The starting design is a helical minibinder of 65 residues that lays its second and third helices against the N-glycosidase YbiA, at a site made mostly of loops. The structures and outcomes described here are in silico predictions, based on how a model rates the interface, and none is measured.

Target sequence: MQQGNYSLDALQQAVRAGKRFKYLYFWGHRPSASGAVTSSCFSQWWPSLFVVDGVTYASAEHWMMAGKARLFGDEATLPRILNANSPAEAKKLGRQVAGFNQQIWEVHCFELVCEGNYHKFSQHPELGAFLIGTHTRVLVEASPVDRVWGIGLAQDDERAANPLRWDGTNLLGFALMAVRDRLTGACGGS

Starting binder sequence: MLEELFEKSKDMPKKEFHKFLAEEYEAFEKENGDPDKVDEYDDILYELNELWLAYQEEVEKLKKQ

Folding the sequences together gives this model.
Amino acid sequence: MQQGNYSLDALQQAVRAGKRFKYLYFWGHRPSASGAVTSSCFSQWWPSLFVVDGVTYASAEHWMMAGKARLFGDEATLPRILNANSPAEAKKLGRQVAGFNQQIWEVHCFELVCEGNYHKFSQHPELGAFLIGTHTRVLVEASPVDRVWGIGLAQDDERAANPLRWDGTNLLGFALMAVRDRLTGACGGS
Amino acid sequence: MLEELFEKSKDMPKKEFHKFLAEEYEAFEKENGDPDKVDEYDDILYELNELWLAYQEEVEKLKKQ
């Protein structure tokens, strides 16, 4: 999908037009017993050190919350986020970002998450290979609770198979698809 | 709170557990108007799911001794 096509609206229009898609559902960051890469690596909370402009991020969540602090100019909270011992603590600190404005955040958050996941998946070749290996599947965060980054439905809800019936906008799934396409184009266009 | 939720839900089959999560979230959201508390509860339910998965995996290992 192109940049304008990484959205629920674009997917729903394609489904209404009769296009059929294959889906890959993910939710949670529990590693497999064997250590093999699974779709759990799509979680913002998956442990994944990556470096951007000399700054180390422990996970995509640390990146996202650091980006929130930068967007709103909270220079006091930023280093605390970068040093957070877990994605949960980084998210908690992100709720403390001074000057937060929901409407401004909504304008920037999708591209911010795309950029962080680009660095995560490009700097971890095994994760990048897994993501590329999903090919043209629509990636779906099947969270029964998250209606922004996920679809607000668990995978075993019958509505999860029909994007016209989703309860959430699936922004993380679409961000990962954008990253997948960027990695494929980056490999081809070097 | 996480411990109480886990003890109540740990033995639920997967579909029942997912329904439990959705219902807990909806009830909390309806009762609480503070977006930050609702977002924090989302995190608790996410961690509950991780704990439930770990517990179910351990139960399956014990059945295969």

On the binder's third helix, Tyr46 nestles among target Trp27, Gly28, His29 and Trp45. To one side, binder Asp39 and Asp43 form salt bridges with Lys91 and Arg95 on a helical stretch of the target. To the other, binder Glu50, Leu53 and Glu57 line up along target Arg30. The second helix sets Leu21 and Tyr25 against the nonpolar surface of target Trp27, Pro144 and Val145, pairs Glu26 and Glu29 with target Arg147, and reaches target Ala154 and Asp156 through His18. All substitutions are in the binder, and each variant is built on and compared with the running best.

Tyr46Leu ranks lower than the starting design. Besides filling space between the target's rings, tyrosine hydrogen bonds to target Ser43 and to both the backbone and side chain of His29. Leucine is shorter and has no hydroxyl, so it probably cannot sustain this network, although the variant is placed too uncertainly for its contacts to be read.

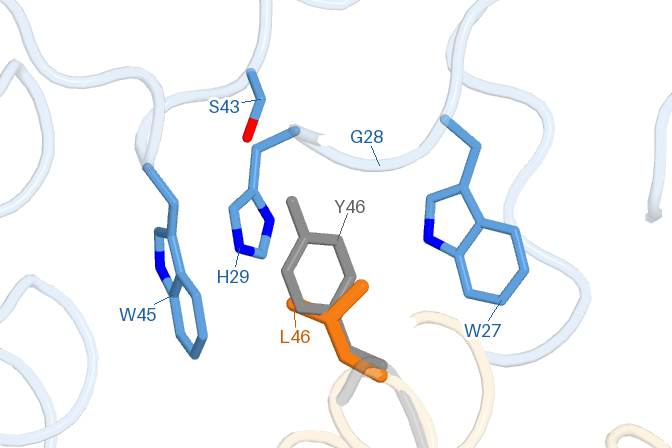
Tyr46Leu beside target Trp27, Gly28, His29, Ser43 and Trp45, with the old side chain in gray, the new one in orange and target residues in blue. These views use one predicted model apiece and draw its polar contacts as dashes; the description keeps to bonds found in a majority of the models.

Asp36Asn/Ala54Gly is predicted to boost binding greatly and becomes the running best. Where the aspartate only grazes target Arg95, Asn36 rests against it and hydrogen bonds to its backbone, plausibly because an amide can donate a hydrogen bond and a carboxylate cannot. Binder position 54 stays at the fringe of target Arg30, while binder Glu50 gains a hydrogen bond to target His29. The contacts point toward Asn36, but neither substitution is tested alone.

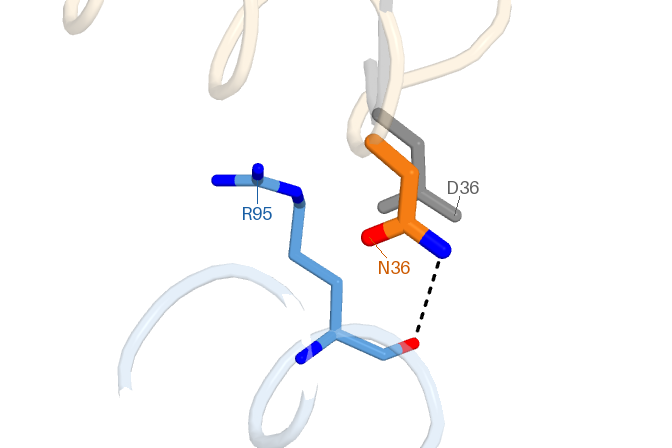
Asp36Asn next to target Arg95.

His18Val/Glu50Asp is computed to be highly unfavorable and yields no reliable model of the complex. In the running best, His18 hydrogen bonds to target Asp156, and Glu50 to target His29 and the backbone of Arg30. Valine has no polar group to offer, and aspartate has a shorter reach than glutamate. Either change could account for the decline.

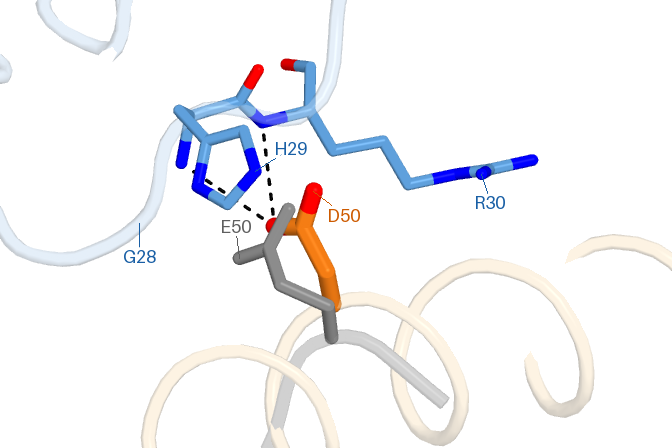
Glu50Asp with target Gly28, His29 and Arg30.

Glu40Met/Asp43Glu is predicted to destabilize the complex. Methionine lies against target Arg95, as the glutamate it replaces does. Glu43 still touches target Trp45 and Lys91 and pairs with Arg95, but the salt bridge to Lys91 is gone. The longer acid may place its charge less well, and an added contact between binder Leu45 and target Val145 does not rescue the variant.

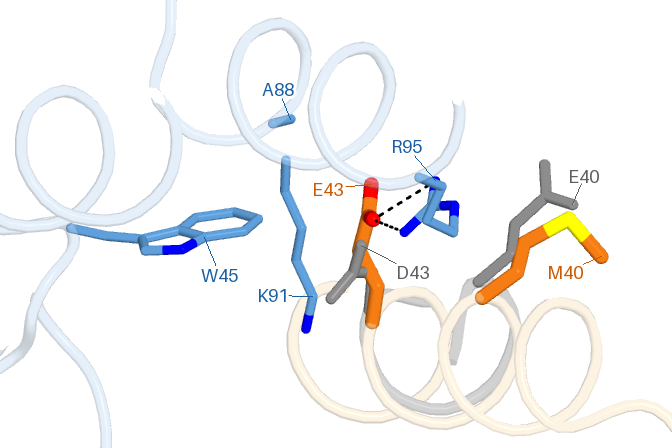
Asp43Glu and Glu40Met with target Trp45, Ala88, Lys91 and Arg95.

With Tyr46Met/Glu47Met, the design ranks lower. Met46 keeps contact with target Trp27, His29 and Trp45, but gives up Gly28 and the hydrogen bonds to His29 and Ser43. Met47 sits more fully on target Trp45 than glutamate does, while binder Glu26 loses its salt bridge to target Arg147. Taken with the leucine variant, this suggests that nonpolar bulk alone is a poor replacement for the ring and hydroxyl at position 46.

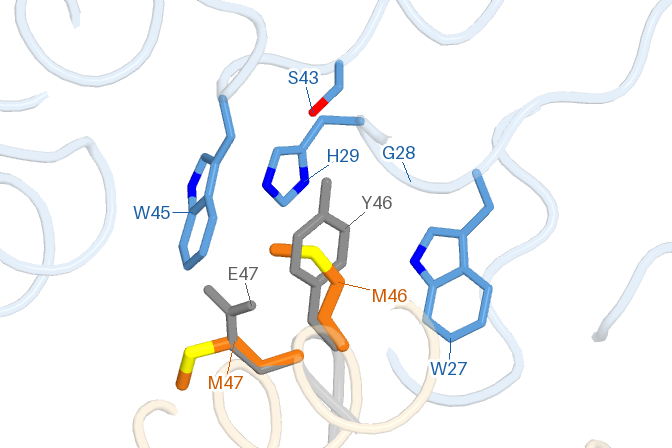
Tyr46Met and Glu47Met among target Trp27, Gly28, His29, Ser43 and Trp45.

Lys15Tyr/Asp39Gln is predicted to diminish binding sharply. Lys15 lies against target Asp156, which the tyrosine scarcely reaches. Neutral Gln39 keeps only a glancing contact with target Lys91 and Arg95 in place of aspartate's salt bridges, and the hydrogen bond from binder Glu50 to target His29 also disappears. Removing an acid from this basic patch is a likely cause, though the tyrosine may contribute.

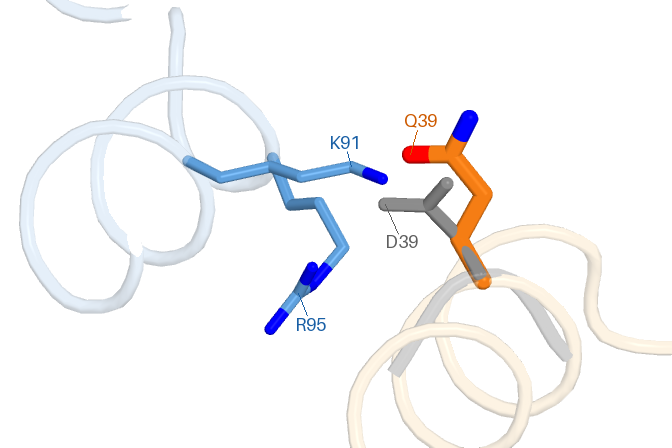
Asp39Gln facing target Lys91 and Arg95.

Lys14Pro/Glu50Met is predicted to be severely damaging, and the binder cannot be placed with confidence. Lys14 hardly meets target Asp156, so little direct contact is at stake, but proline restricts the backbone and could disturb the second helix. Methionine, for its part, cannot reproduce glutamate's hydrogen bonds to the target loop bearing His29 and Arg30. This pair alone does not separate the two explanations.

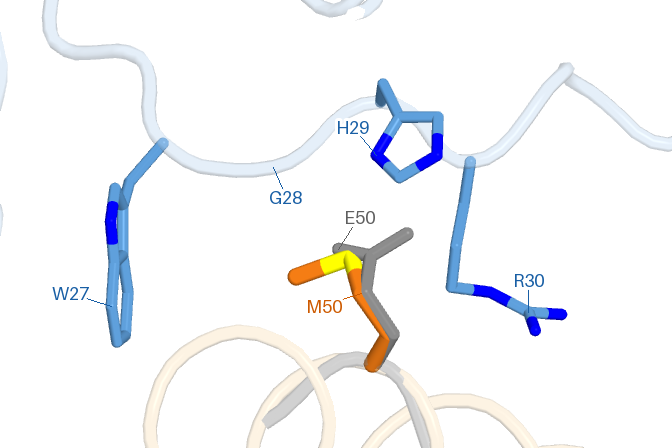
Glu50Met, laid onto the earlier design's pose, with target Trp27, Gly28, His29 and Arg30.

Glu47Ile is computed to be favorable and is carried forward. The glutamate merely brushes target Trp45, whereas isoleucine settles against it. A branched hydrocarbon can cover an indole ring without the cost of stripping water from a charge, which probably explains the gain. Methionine at this position also reaches the ring, so the earlier decline with Tyr46Met/Glu47Met more likely reflects the missing tyrosine.

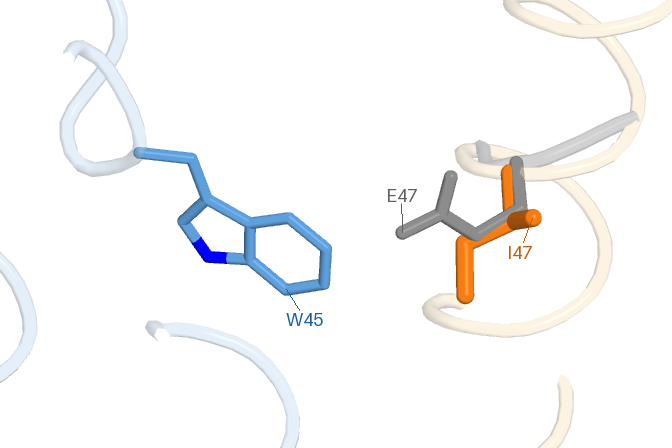
Glu47Ile beside target Trp45.

His18Arg/Glu40Asp ranks far lower, with no trustworthy bound arrangement to inspect. In the running best, His18 fits against target Ala154 and Asp156, and Glu40 lies along target Arg95. Arginine would seem to complement Asp156, but its long chain may not fit where the compact imidazole does. Both variants that replace His18 fare very poorly, which implicates that residue, although each carries a second substitution.

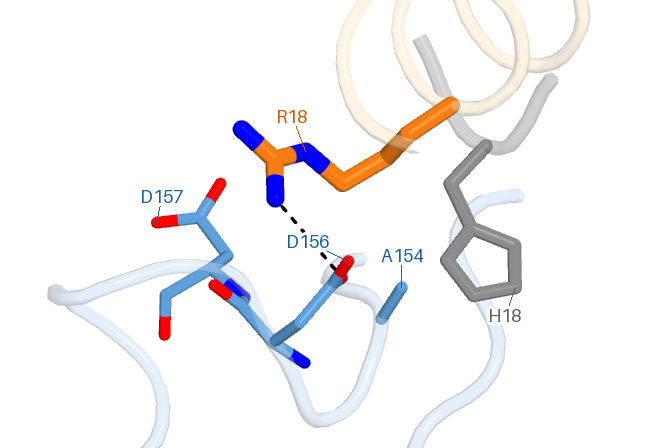
His18Arg near target Ala154, Asp156 and Asp157.

Tyr25Lys/Asp42Gln is predicted to stabilize the complex, and both substitutions join the running best. Asp42 holds a negative charge close to target Asp146, whereas Gln42 hydrogen bonds to that residue and lies against both it and Val145. Lys25 preserves tyrosine's contact with target Val145 and adds a hydrogen bond to its backbone, and binder Leu45 also comes against the valine. Relief of repulsion and the new contacts apparently outweigh bringing lysine near the positive charge of target Arg147, though each substitution's share is unknown.

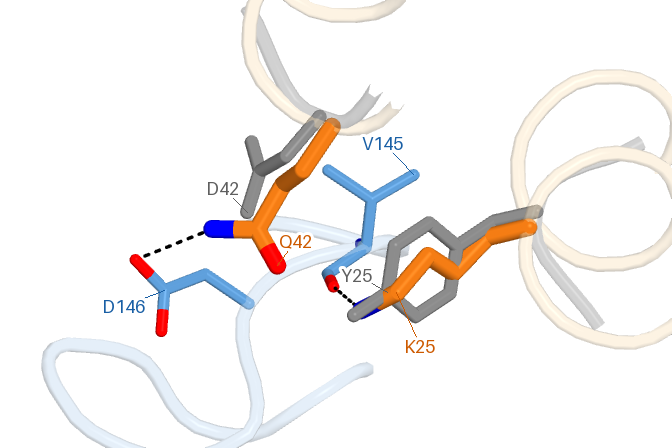
Asp42Gln and Tyr25Lys with target Val145 and Asp146.

Lys37Ala/Leu53Ala leaves the ranking about the same and is not retained. Binder position 37 has no persistent contact with the target in either form. Trimming Leu53 removes most of its contact with target Arg30, which suggests that this packing contributes little.

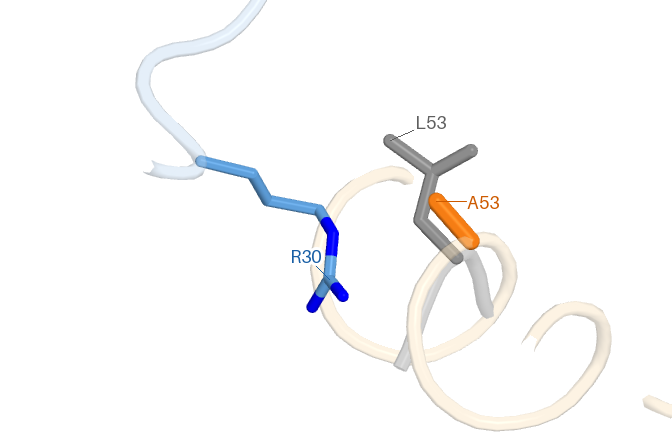
Leu53Ala next to target Arg30.

Tyr41Phe/Lys63Asn is computed to be neutral, so the running best stands. Both positions belong to the binder's third helix, but neither engages the target steadily before or after substitution. The lost hydroxyl and charge presumably have no partner there to miss.

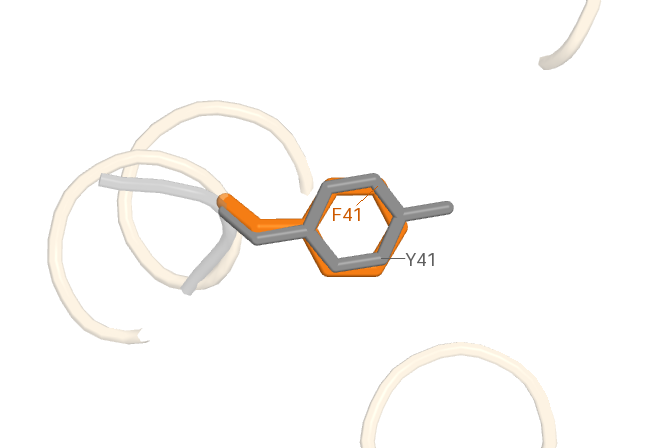
Tyr41Phe, with no target residue near enough to be drawn.

Glu40Gln is predicted to be tolerated, without a gain that would carry it forward. The amide lies along target Arg95 just as the acid does. Unlike binder Asp39 and Asp43, Glu40 makes no salt bridge, and its charge appears dispensable even beside an arginine.

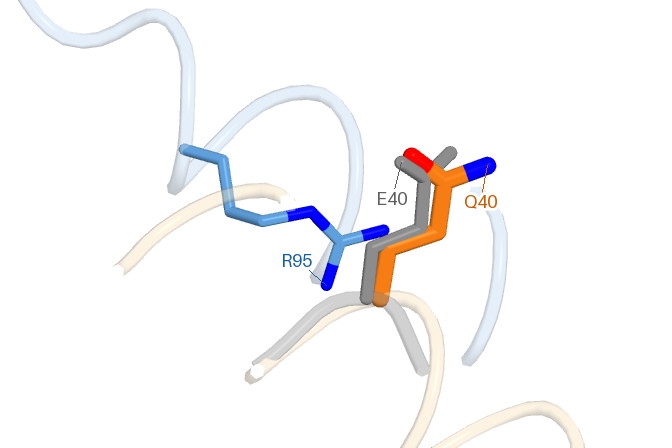
Glu40Gln alongside target Arg95.

Asn36Lys ranks about level with the running best, which keeps its asparagine. Lysine gives up the packing against target Arg95 but preserves the hydrogen bond to its backbone. Asparagine and lysine differ in length and charge, yet both are donors and the original aspartate is not, so donation seems to be the useful property here.

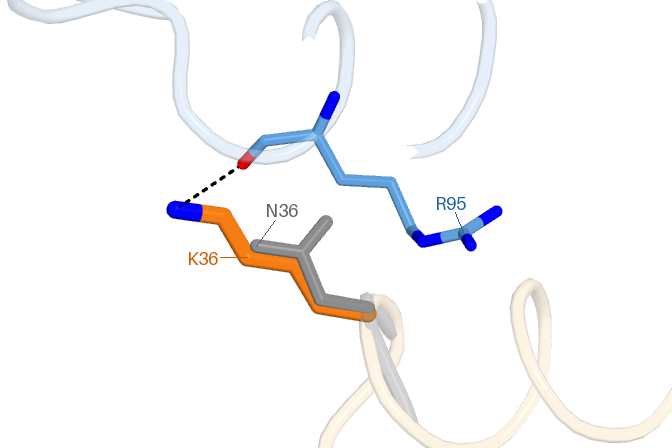
Asn36Lys with target Arg95.

Lys15Gly/Glu57Met has little effect on predicted binding and is set aside. Glycine loses most of the contact with target Asp156, and methionine forfeits the salt bridge to target Arg30. Binder Glu50 adjusts, gaining a backbone hydrogen bond with Arg30 while losing its packing there and a hydrogen bond to target His29. The Glu57 salt bridge thus looks expendable, and the tolerance of glycine at position 15 casts more suspicion on Asp39Gln in Lys15Tyr/Asp39Gln.

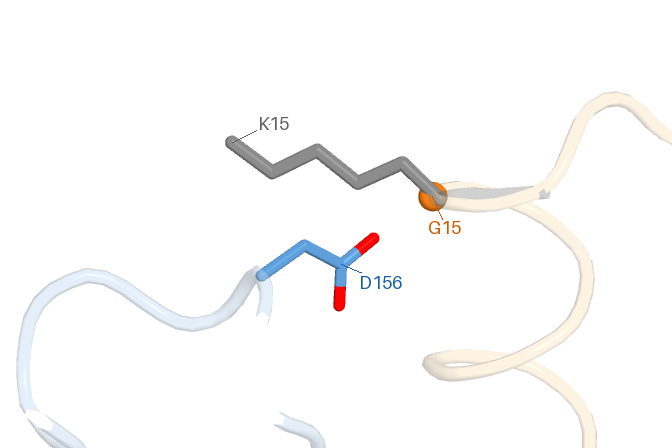
Lys15Gly near target Asp156.

For Asp39Glu/Gly54Ser, the prediction is essentially unchanged, and neither substitution is kept. Glu39 touches target Lys91 and Arg95 but forms a salt bridge only with the arginine, while Ser54 adds a hydrogen bond to target Arg30. Either acid may suffice at position 39, or a small loss there may be offset by the serine.

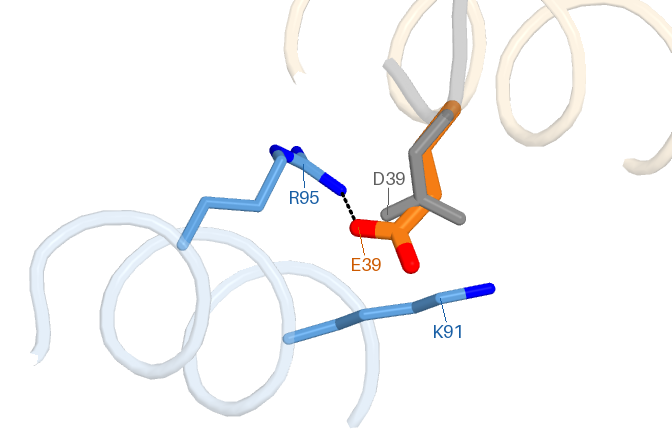
Asp39Glu facing target Lys91 and Arg95.

Glu50Met on its own is predicted to be tolerated, ranking about the same as the running best without replacing it. Methionine stays against target Gly28 and His29 but loses glutamate's hydrogen bonds to His29 and its contact with Arg30. Those interactions appear replaceable, which makes proline the likelier cause of the steep fall with Lys14Pro/Glu50Met, although that pair is tested on an earlier design.

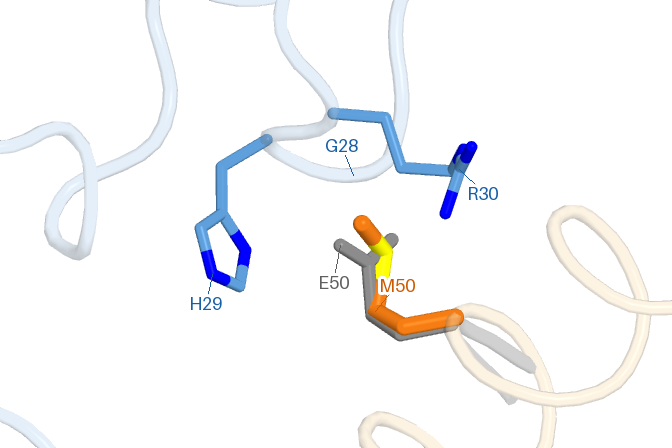
Glu50Met with target Gly28, His29 and Arg30.

The best design overall is Tyr25Lys/Asp36Asn/Asp42Gln/Glu47Ile/Ala54Gly. It ranks far higher than the starting design, and its interface is modelled with confidence.

Final binder sequence: MLEELFEKSKDMPKKEFHKFLAEEKEAFEKENGDPNKVDEYQDILYILNELWLGYQEEVEKLKKQ

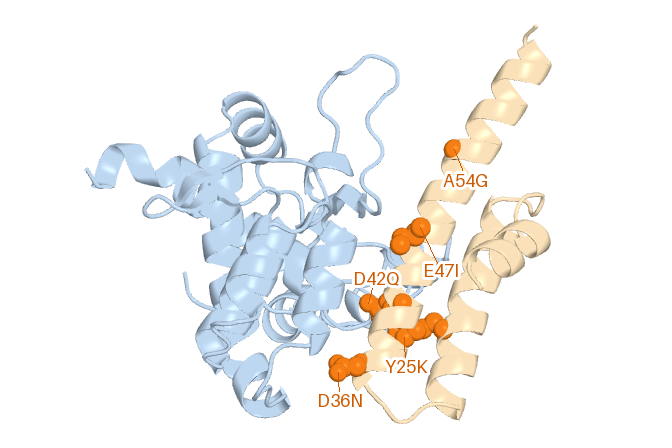
The whole final complex, with the target in pale blue, the binder in pale orange and the side chains that differ from the start as orange spheres.

Against YbiA, the predictions favor a binder centered on tyrosine at position 46, where it can pack among target Trp27, His29 and Trp45 and hydrogen bond to His29 and Ser43. Beside it, position 47 does better with nonpolar isoleucine covering target Trp45. The target's Lys91 and Arg95 are best met by an acid at binder position 39, aspartate at 43 and a hydrogen bond donor at 36. Around target Val145 and Asp146, the preferred combination is a neutral amide at position 42 with lysine at 25, and histidine appears worth keeping at 18, opposite target Asp156. Several of these preferences rest on paired substitutions and are correspondingly less certain.

Binder positions 15, 37, 40, 41, 50, 53, 54, 57 and 63 each accept at least one replacement with little predicted effect, even where a visible contact is lost. The changes the predictions argue against are an aliphatic residue in place of Tyr46, replacement of His18, loss of the charge at 39, a longer acid at 43, an acid facing target Asp146 and, probably, proline at 14 in the second helix.